# Editing a minibinder against a MazG domain protein

The target is the NTP pyrophosphohydrolase MazG putative catalytic core domain-containing protein from the Parcubacteria group.

Target sequence: MTKNKTQIEKLAEKARLVIKKYQEQYPETKMDRDYLPFKITEEWGECLQVYLMLTDRGRQKGKTKKEIQELLADEFADVFAYLLVFAENEGVDLPKTLTKKWFKYLKNKKP

Starting binder sequence: SREAAADLALQLEYRLNQEVVGYLRRYRDGPRAVRRRGEEPSPLAEARRAHRIYLRFLRELARAMDPSYPPAEQMRRARAAFRRAQRRLRRVQQ

Structure prediction before any mutation:
Amino acid sequence: MTKNKTQIEKLAEKARLVIKKYQEQYPETKMDRDYLPFKITEEWGECLQVYLMLTDRGRQKGKTKKEIQELLADEFADVFAYLLVFAENEGVDLPKTLTKKWFKYLKNKKP
Amino acid sequence: SREAAADLALQLEYRLNQEVVGYLRRYRDGPRAVRRRGEEPSPLAEARRAHRIYLRFLRELARAMDPSYPPAEQMRRARAAFRRAQRRLRRVQQ
Repeated sequence: MTKNKTQIEKLAEKARLVIKKYQEQYPETKMDRDYLPFKITEEWGECLQVYLMLTDRGRQKGKTKKEIQELLADEFADVFAYLLVFAENEGVDLPKTLTKKWFKYLKNKKP
Repeated sequence: SREAAADLALQLEYRLNQEVVGYLRRYRDGPRAVRRRGEEPSPLAEARRAHRIYLRFLRELARAMDPSYPPAEQMRRARAAFRRAQRRLRRVQQ
């Protein structure tokens, strides 16, 4: 029997399906092994641009702070979705690795 | 100040990111290159080189922003890392 899927695994599955649908819509787009790390780099730049706008270090483009915060959430979602799929494609178990590398510092408190 | 140094580091990261992304998009969204005998496809090779330069810059920037350095030195080192990355990028262009 397979294990129950974590929330991270469920999100990665959904993100993969969206990328597959995008590939079907745009078959000329090259989606080789470098596609995902290149997309992560691109979307991170978009996220940084919005962060600079939000912190008064970039042009506001006529948007309110609330609108800029909504854009930031959009860019985080883009970066995160591509990162989830990239990790899964490369065989990385994110929940396990996070527990080992990060959550271990929560020792003697609930895991 | 430490805030000014962090601001500079973020702005330099974004600036280099935008230069690099141009190469990544040219490969991804450009026409499929016709390979000549014995040649690497130029757009892919350029995208890979530009991407490596960006990743190297991120490592150098992280070293520049070591908390043990005074903010003025962090800024000096961050600018130096950025200039090195730009020089490397110029060698990617045809």

All structures and changes in binding described here are computed predictions, not measurements.

## Around target K30 and F38

What happens when the starting binder, the first incumbent, receives R25->Y, Y27->H and R32->H together? In helix 1, binder R25 forms salt bridges with target E42 and E46, while binder Y27 hydrogen-bonds to target D32 and, through its backbone, to target K30. Binder R32, in helix 2, rests against that same lysine.

Prediction: The combination is computed to be unfavorable, and the incumbent stays. The candidate has no reliable modelled placement on the target. Losing the positive charge that faces the target's glutamates is a plausible cost, but the edits cannot be judged separately.

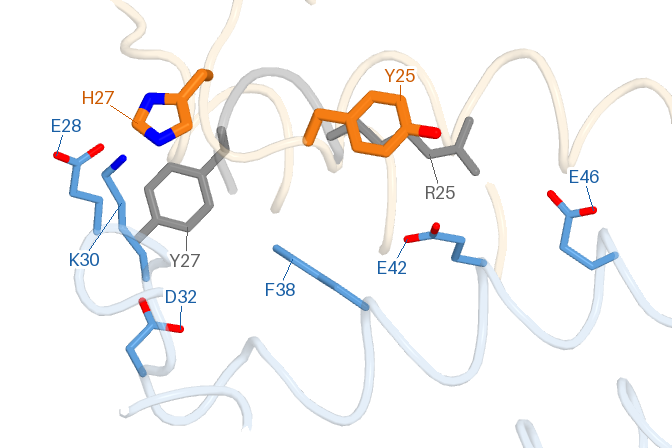
Binder edits Y27->H and R25->Y, laid onto the incumbent's pose near target K30, D32, E42 and E46, with old side chains gray, new ones orange and target residues blue. Dashes in these pictures mark polar contacts in a single prediction; the text counts only contacts that most of the models share.

How does A47->F fare? This small binder residue in helix 3 sits against the ring of target F38.

Prediction: The edit is computed to be unfavorable and is dropped. No trustworthy bound structure emerges. Aromatic rings often pair well, but alanine already reaches the target here, so there may be no room for phenylalanine.

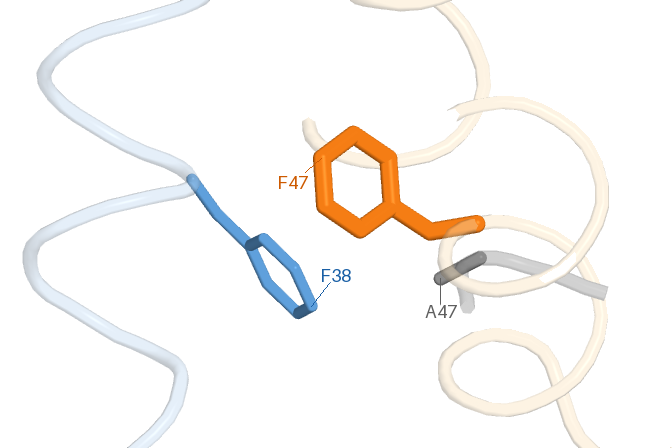
Binder edit A47->F beside target F38.

What does L44->I do? Binder L44, also in helix 3, only grazes target D34.

Prediction: The swap is computed to be neutral, so leucine stays. Isoleucine brushes target D32, D34 and F38. Such light contact probably does little to distinguish two hydrophobic side chains of equal size.

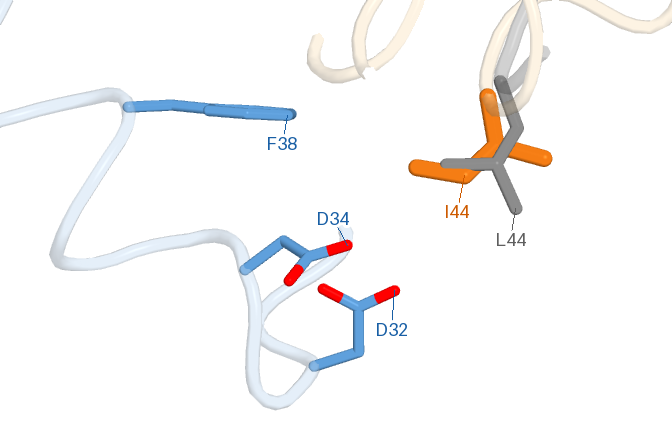
Binder edit L44->I with target D32, D34 and F38.

## Along binder helix 1

What follows from Q11->E? Binder Q11 lies against target L52, and the edit turns its neutral amide into a charged carboxylate.

Prediction: Computed binding is essentially unchanged, and the incumbent stands. Glutamate makes no lasting contact with the target, which suggests that touching target L52 from this position is worth little.

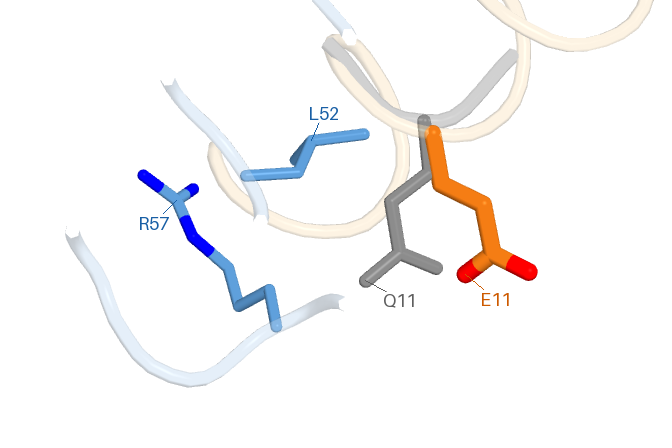
Binder edit Q11->E with target L52 and R57.

What is the effect of L24->P? Binder L24 nestles against target F38 and T41, about a turn apart on a target helix.

Prediction: Proline is computed to be unfavorable, and leucine is kept. The candidate cannot be placed with confidence. Proline lacks the backbone NH used in helical hydrogen bonding, so it probably distorts helix 1 as well as removing much of leucine's hydrophobic surface.

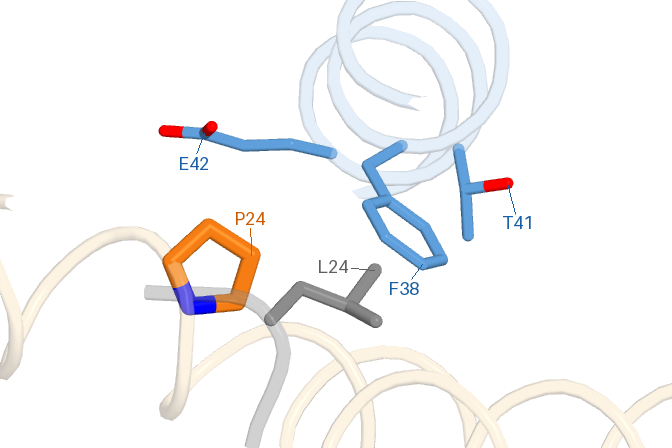
Binder edit L24->P with target F38, T41 and E42.

How does the design respond to R28->K? Binder R28 leans on target T29 and Y35 and forms a salt bridge with target E42, while lying near the positive charge of target K39.

Prediction: This candidate is computed to be unfavorable and is set aside. Its pose is too uncertain to read contacts from. Lysine may retain the repulsion from target K39 while reproducing arginine's packing and salt bridge less well.

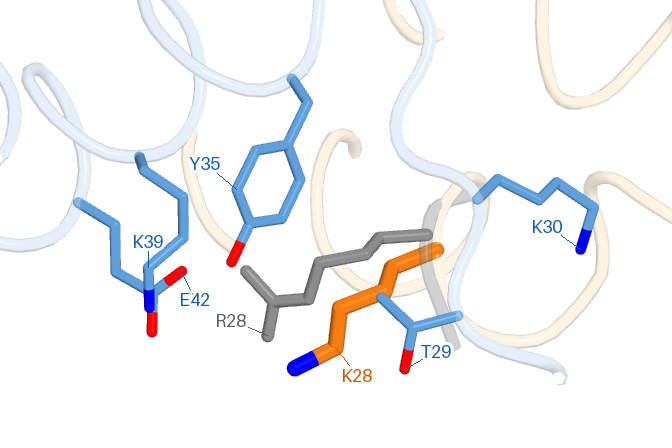
Binder edit R28->K, laid onto the incumbent's pose among target T29, K30, Y35, K39 and E42.

What do D7->T and Q18->R do together? Binder D7 lies against target R57 and forms a salt bridge with it, whereas binder Q18 has no consistent partner on the target.

Prediction: The pair is computed to be favorable, and this candidate becomes the incumbent. Binder T7 stays against target R57, now with a hydrogen bond, and binder R18 forms a salt bridge with target E46. Elsewhere, binder H51 loses touch with target P37. The gain could come from matching the acidic target surface with arginine, from threonine's fit, or from both.

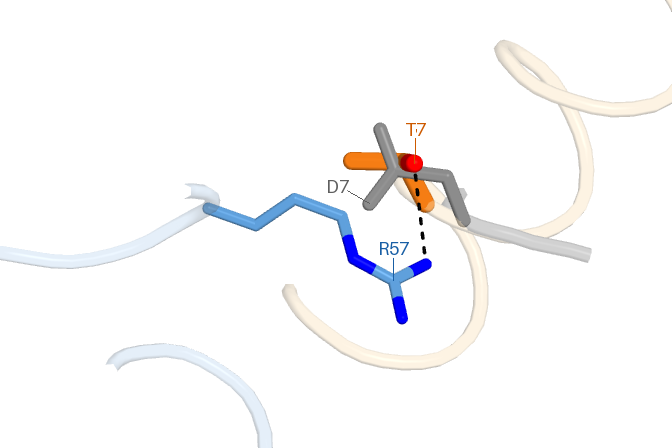
Binder edit D7->T beside target R57.

What comes of combining T7->H with E13->K? Binder T7 hydrogen-bonds to target R57, and binder E13 hydrogen-bonds to target W44 while touching target L48.

Prediction: Together these edits are computed to be unfavorable, and neither is kept. The model settles on no dependable complex. Lysine cannot accept a hydrogen bond from tryptophan's ring NH as glutamate can, and histidine may fit poorly beside target R57. Either could be responsible.

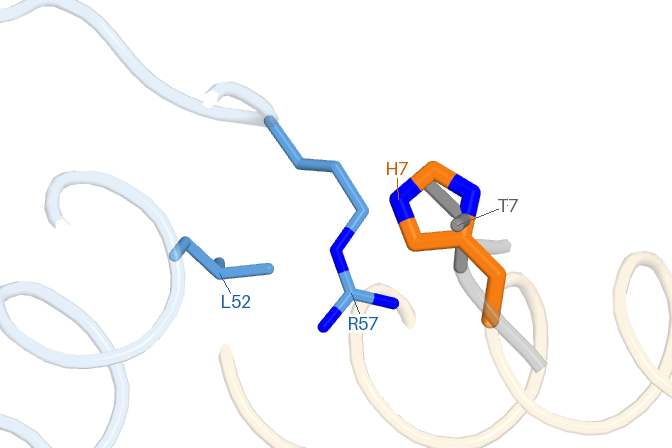
Binder edit T7->H with target L52 and R57.

What about R28->M? In the incumbent, binder R28 still touches target T29 and Y35, pairs with target E42 and sits near target K39. It also shares a backbone-to-backbone hydrogen bond with target K30.

Prediction: Methionine is computed to be favorable and is carried forward. It keeps the backbone bond and settles against target Y35, F38 and K39, while binder H51 regains contact with target P37. The salt bridge is gone, but so is the repulsion. Taken with the lysine result, this suggests that a flexible, uncharged chain suits these aromatic rings and the nearby target lysine better than a positive one does.

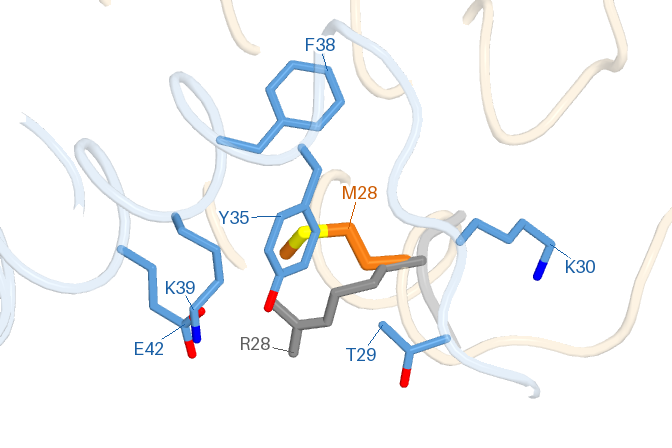
Binder edit R28->M among target T29, K30, Y35, F38, K39 and E42.

## Binder loops, the central patch and its rim

How does Y69->L affect the design? Binder Y69 lies in a loop and makes no persistent contact with the target.

Prediction: The edit is computed to be favorable and joins the incumbent. Leucine has no regular partner on the target either, so the contacts do not explain the gain.

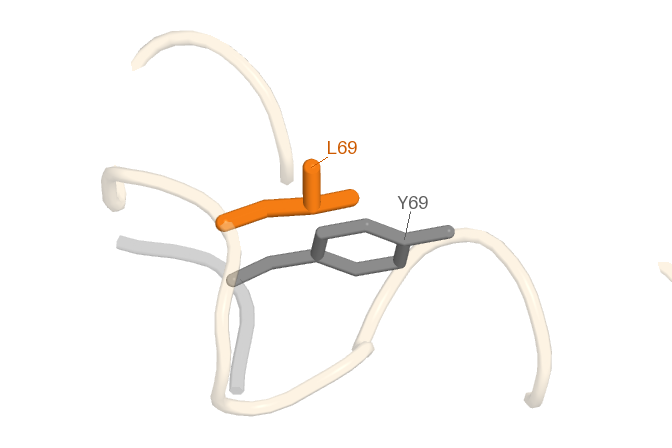
Binder edit Y69->L, with no target residue close enough to be drawn.

What happens with L24->Q? Binder L24 rests on target F38 and T41, and glutamine is a polar side chain of roughly similar size.

Prediction: This edit is computed to be strongly unfavorable, so leucine remains. Glutamine still touches target F38 and T41. Binder V21 gains contact with target T41, but binder H51 loses its packing there, and binder L10 separates from target L48. The likely cost is burying an amide where it gives up water without finding good hydrogen-bond partners. Touching the same residues does not guarantee suitable chemistry.

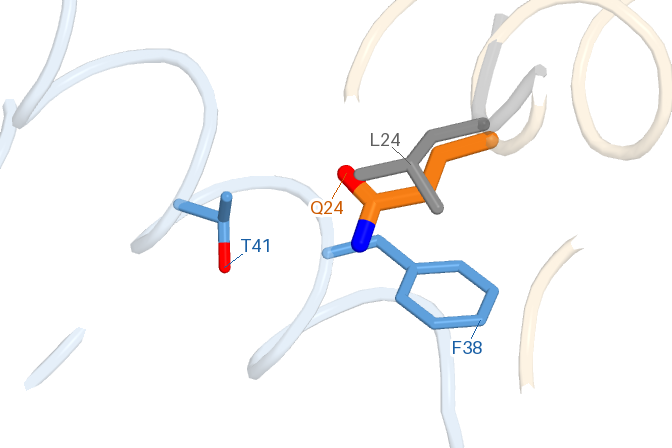
Binder edit L24->Q with target F38 and T41.

How do R32->E, P43->T and L58->R fare as a set? Binder R32 lies against target K30. Neither binder P43, in a loop, nor binder L58, in helix 3, engages the target steadily.

Prediction: The set is computed to be favorable, and all three edits pass into the incumbent. Binder E32 lightly touches target E28, binder R58 grazes target W44, and binder T43 has no stable contact. Binder R36 gains a salt bridge with target E28, and binder V21 now meets target T41. Meanwhile, binder Y27 and G30 lose their backbone hydrogen bonds to target K30, and binder L10 leaves target L48. Removing a positive charge beside target K30 may let this region rearrange, but no single edit can be credited.

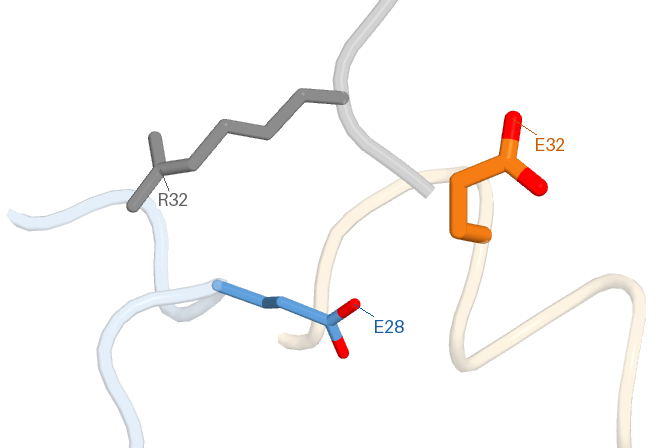
Binder edit R32->E near target E28, with the old binder laid onto the new pose.

## Near the target loops at R57 and E28 to D32

What does Q11->I bring? In the current incumbent, binder Q11 hydrogen-bonds to the backbone of target R57.

Prediction: The result is computed to be neutral, and glutamine stays. Isoleucine trades the hydrogen bond for contact with target L52. Since glutamate also made little difference, the position appears tolerant of varied chemistry.

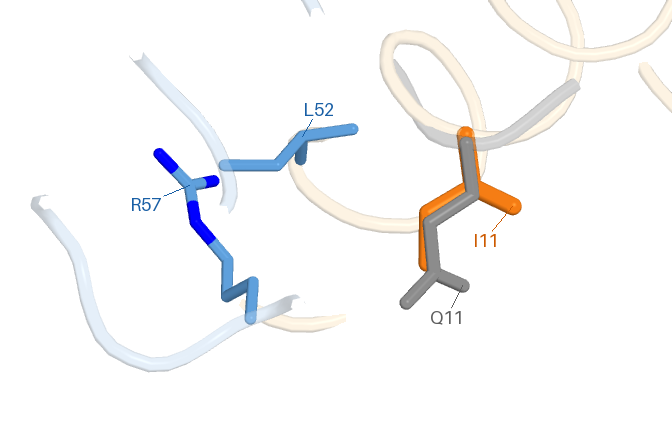
Binder edit Q11->I with target L52 and R57.

How does D29->E compare with the incumbent? Binder D29, at the end of helix 1, makes only glancing contact with target E28 and T29.

Prediction: Computed binding stays about level, and the edit is not adopted. Glutamate skims the same target residues, so the longer chain apparently finds nothing new to engage.

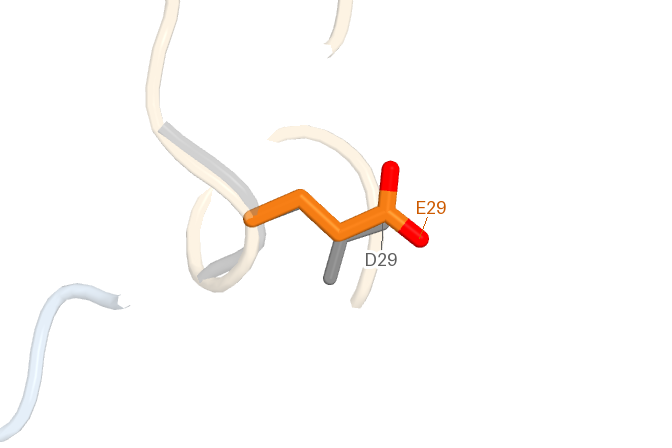
Binder edit D29->E, with no target residue near enough to appear.

What results from M28->H together with L44->R? Binder M28 lies against target Y35, F38 and K39 and bonds to the backbone of target K30. Binder L44 just reaches target D32, D34 and F38.

Prediction: The candidate is computed to be unfavorable, and the incumbent holds. Binder H28 keeps the backbone bond and the contacts with target Y35 and F38, and adds a hydrogen bond to the backbone of target K30, but it no longer rests on target K39. Binder R44 forms a salt bridge with target D32, while binder Y27 loses contact with target F38. The new polar bonds may not repay the lost packing, although the cost cannot be assigned to either edit alone.

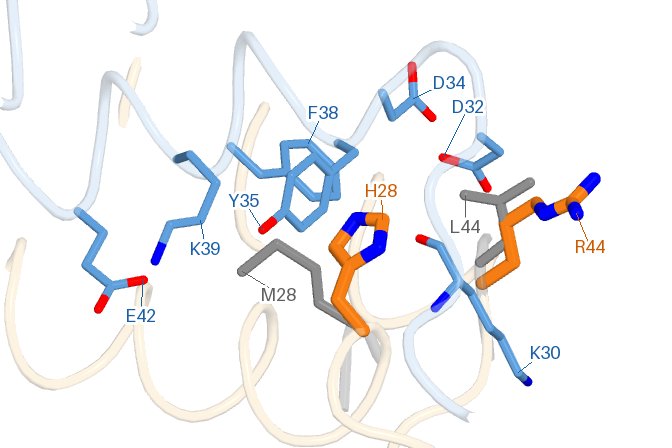
Binder edits M28->H and L44->R with target K30, D32, Y35, F38 and K39.

What does E32->D change? Binder E32 has only faint contact with target E28, and aspartate carries the same charge on a shorter chain.

Prediction: The edit is computed to be neutral, so glutamate is retained. Aspartate lies close to the negative charge of target E28 without a clear penalty, perhaps because water screens the repulsion at this edge.

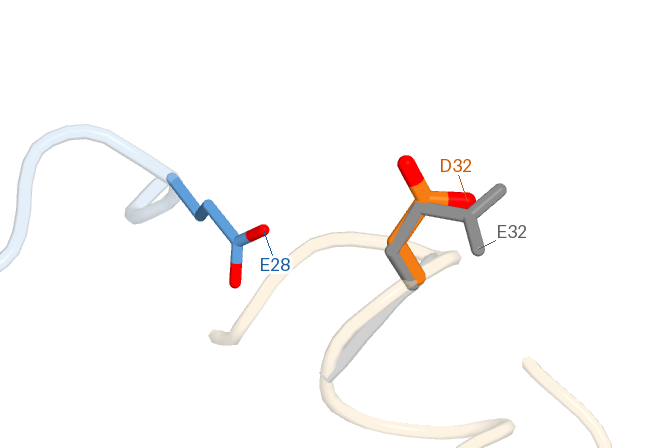
Binder edit E32->D near target E28.

## What this target wants from a binder

The best design overall carries D7->T, Q18->R, R28->M, R32->E, P43->T, L58->R and Y69->L. Its binding is computed to be far more favorable than that of the starting design, and its interface is modelled with confidence.

Final binder sequence: SREAAATLALQLEYRLNREVVGYLRRYMDGPEAVRRRGEEPSTLAEARRAHRIYLRFRRELARAMDPSLPPAEQMRRARAAFRRAQRRLRRVQQ

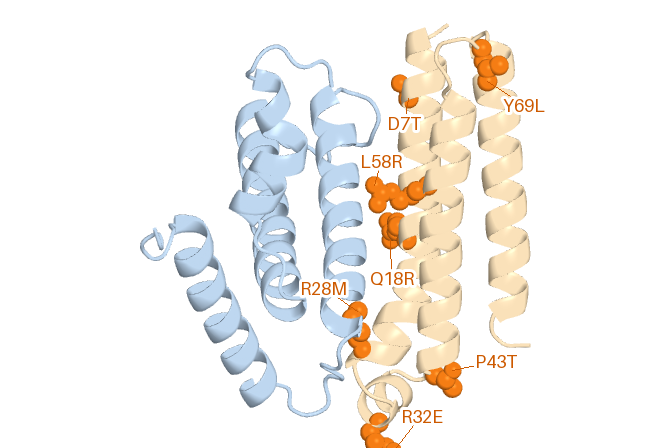
The whole final complex, with the target pale blue, the binder pale orange and side chains that differ from the start shown as orange spheres.

The predictions favor close, largely hydrophobic packing around target Y35, F38 and T41. Binder position 24 does best with leucine, position 28 with methionine rather than arginine or lysine, and position 47 with alanine rather than a bulky ring. Binder V21, Y27, H51 and Y54 complete this patch, and binder L10 and Y14 extend the packing toward target L52, though none of these is tested individually.

Around that patch, the favored model has matched polar partners. Binder T7 hydrogen-bonds to target R57, binder E13 to target W44, binder N17 to the backbone of target T41 and binder Y27 to target D32. Binder R25, R36 and R48 pair with target E42, E28 and D34, respectively. Support for these comes only from modelled contacts and combined edits, and the salt bridge from binder R18 is not among the final model's steady contacts.

Binder position 11 appears permissive, and positions 29, 32 and 44 accept conservative swaps. The predictions argue against proline or a polar amide at 24, positive charge at 28 and a large aromatic at 47. They also suggest caution about giving up packing around target F38 and K39 in exchange for extra polar bonds.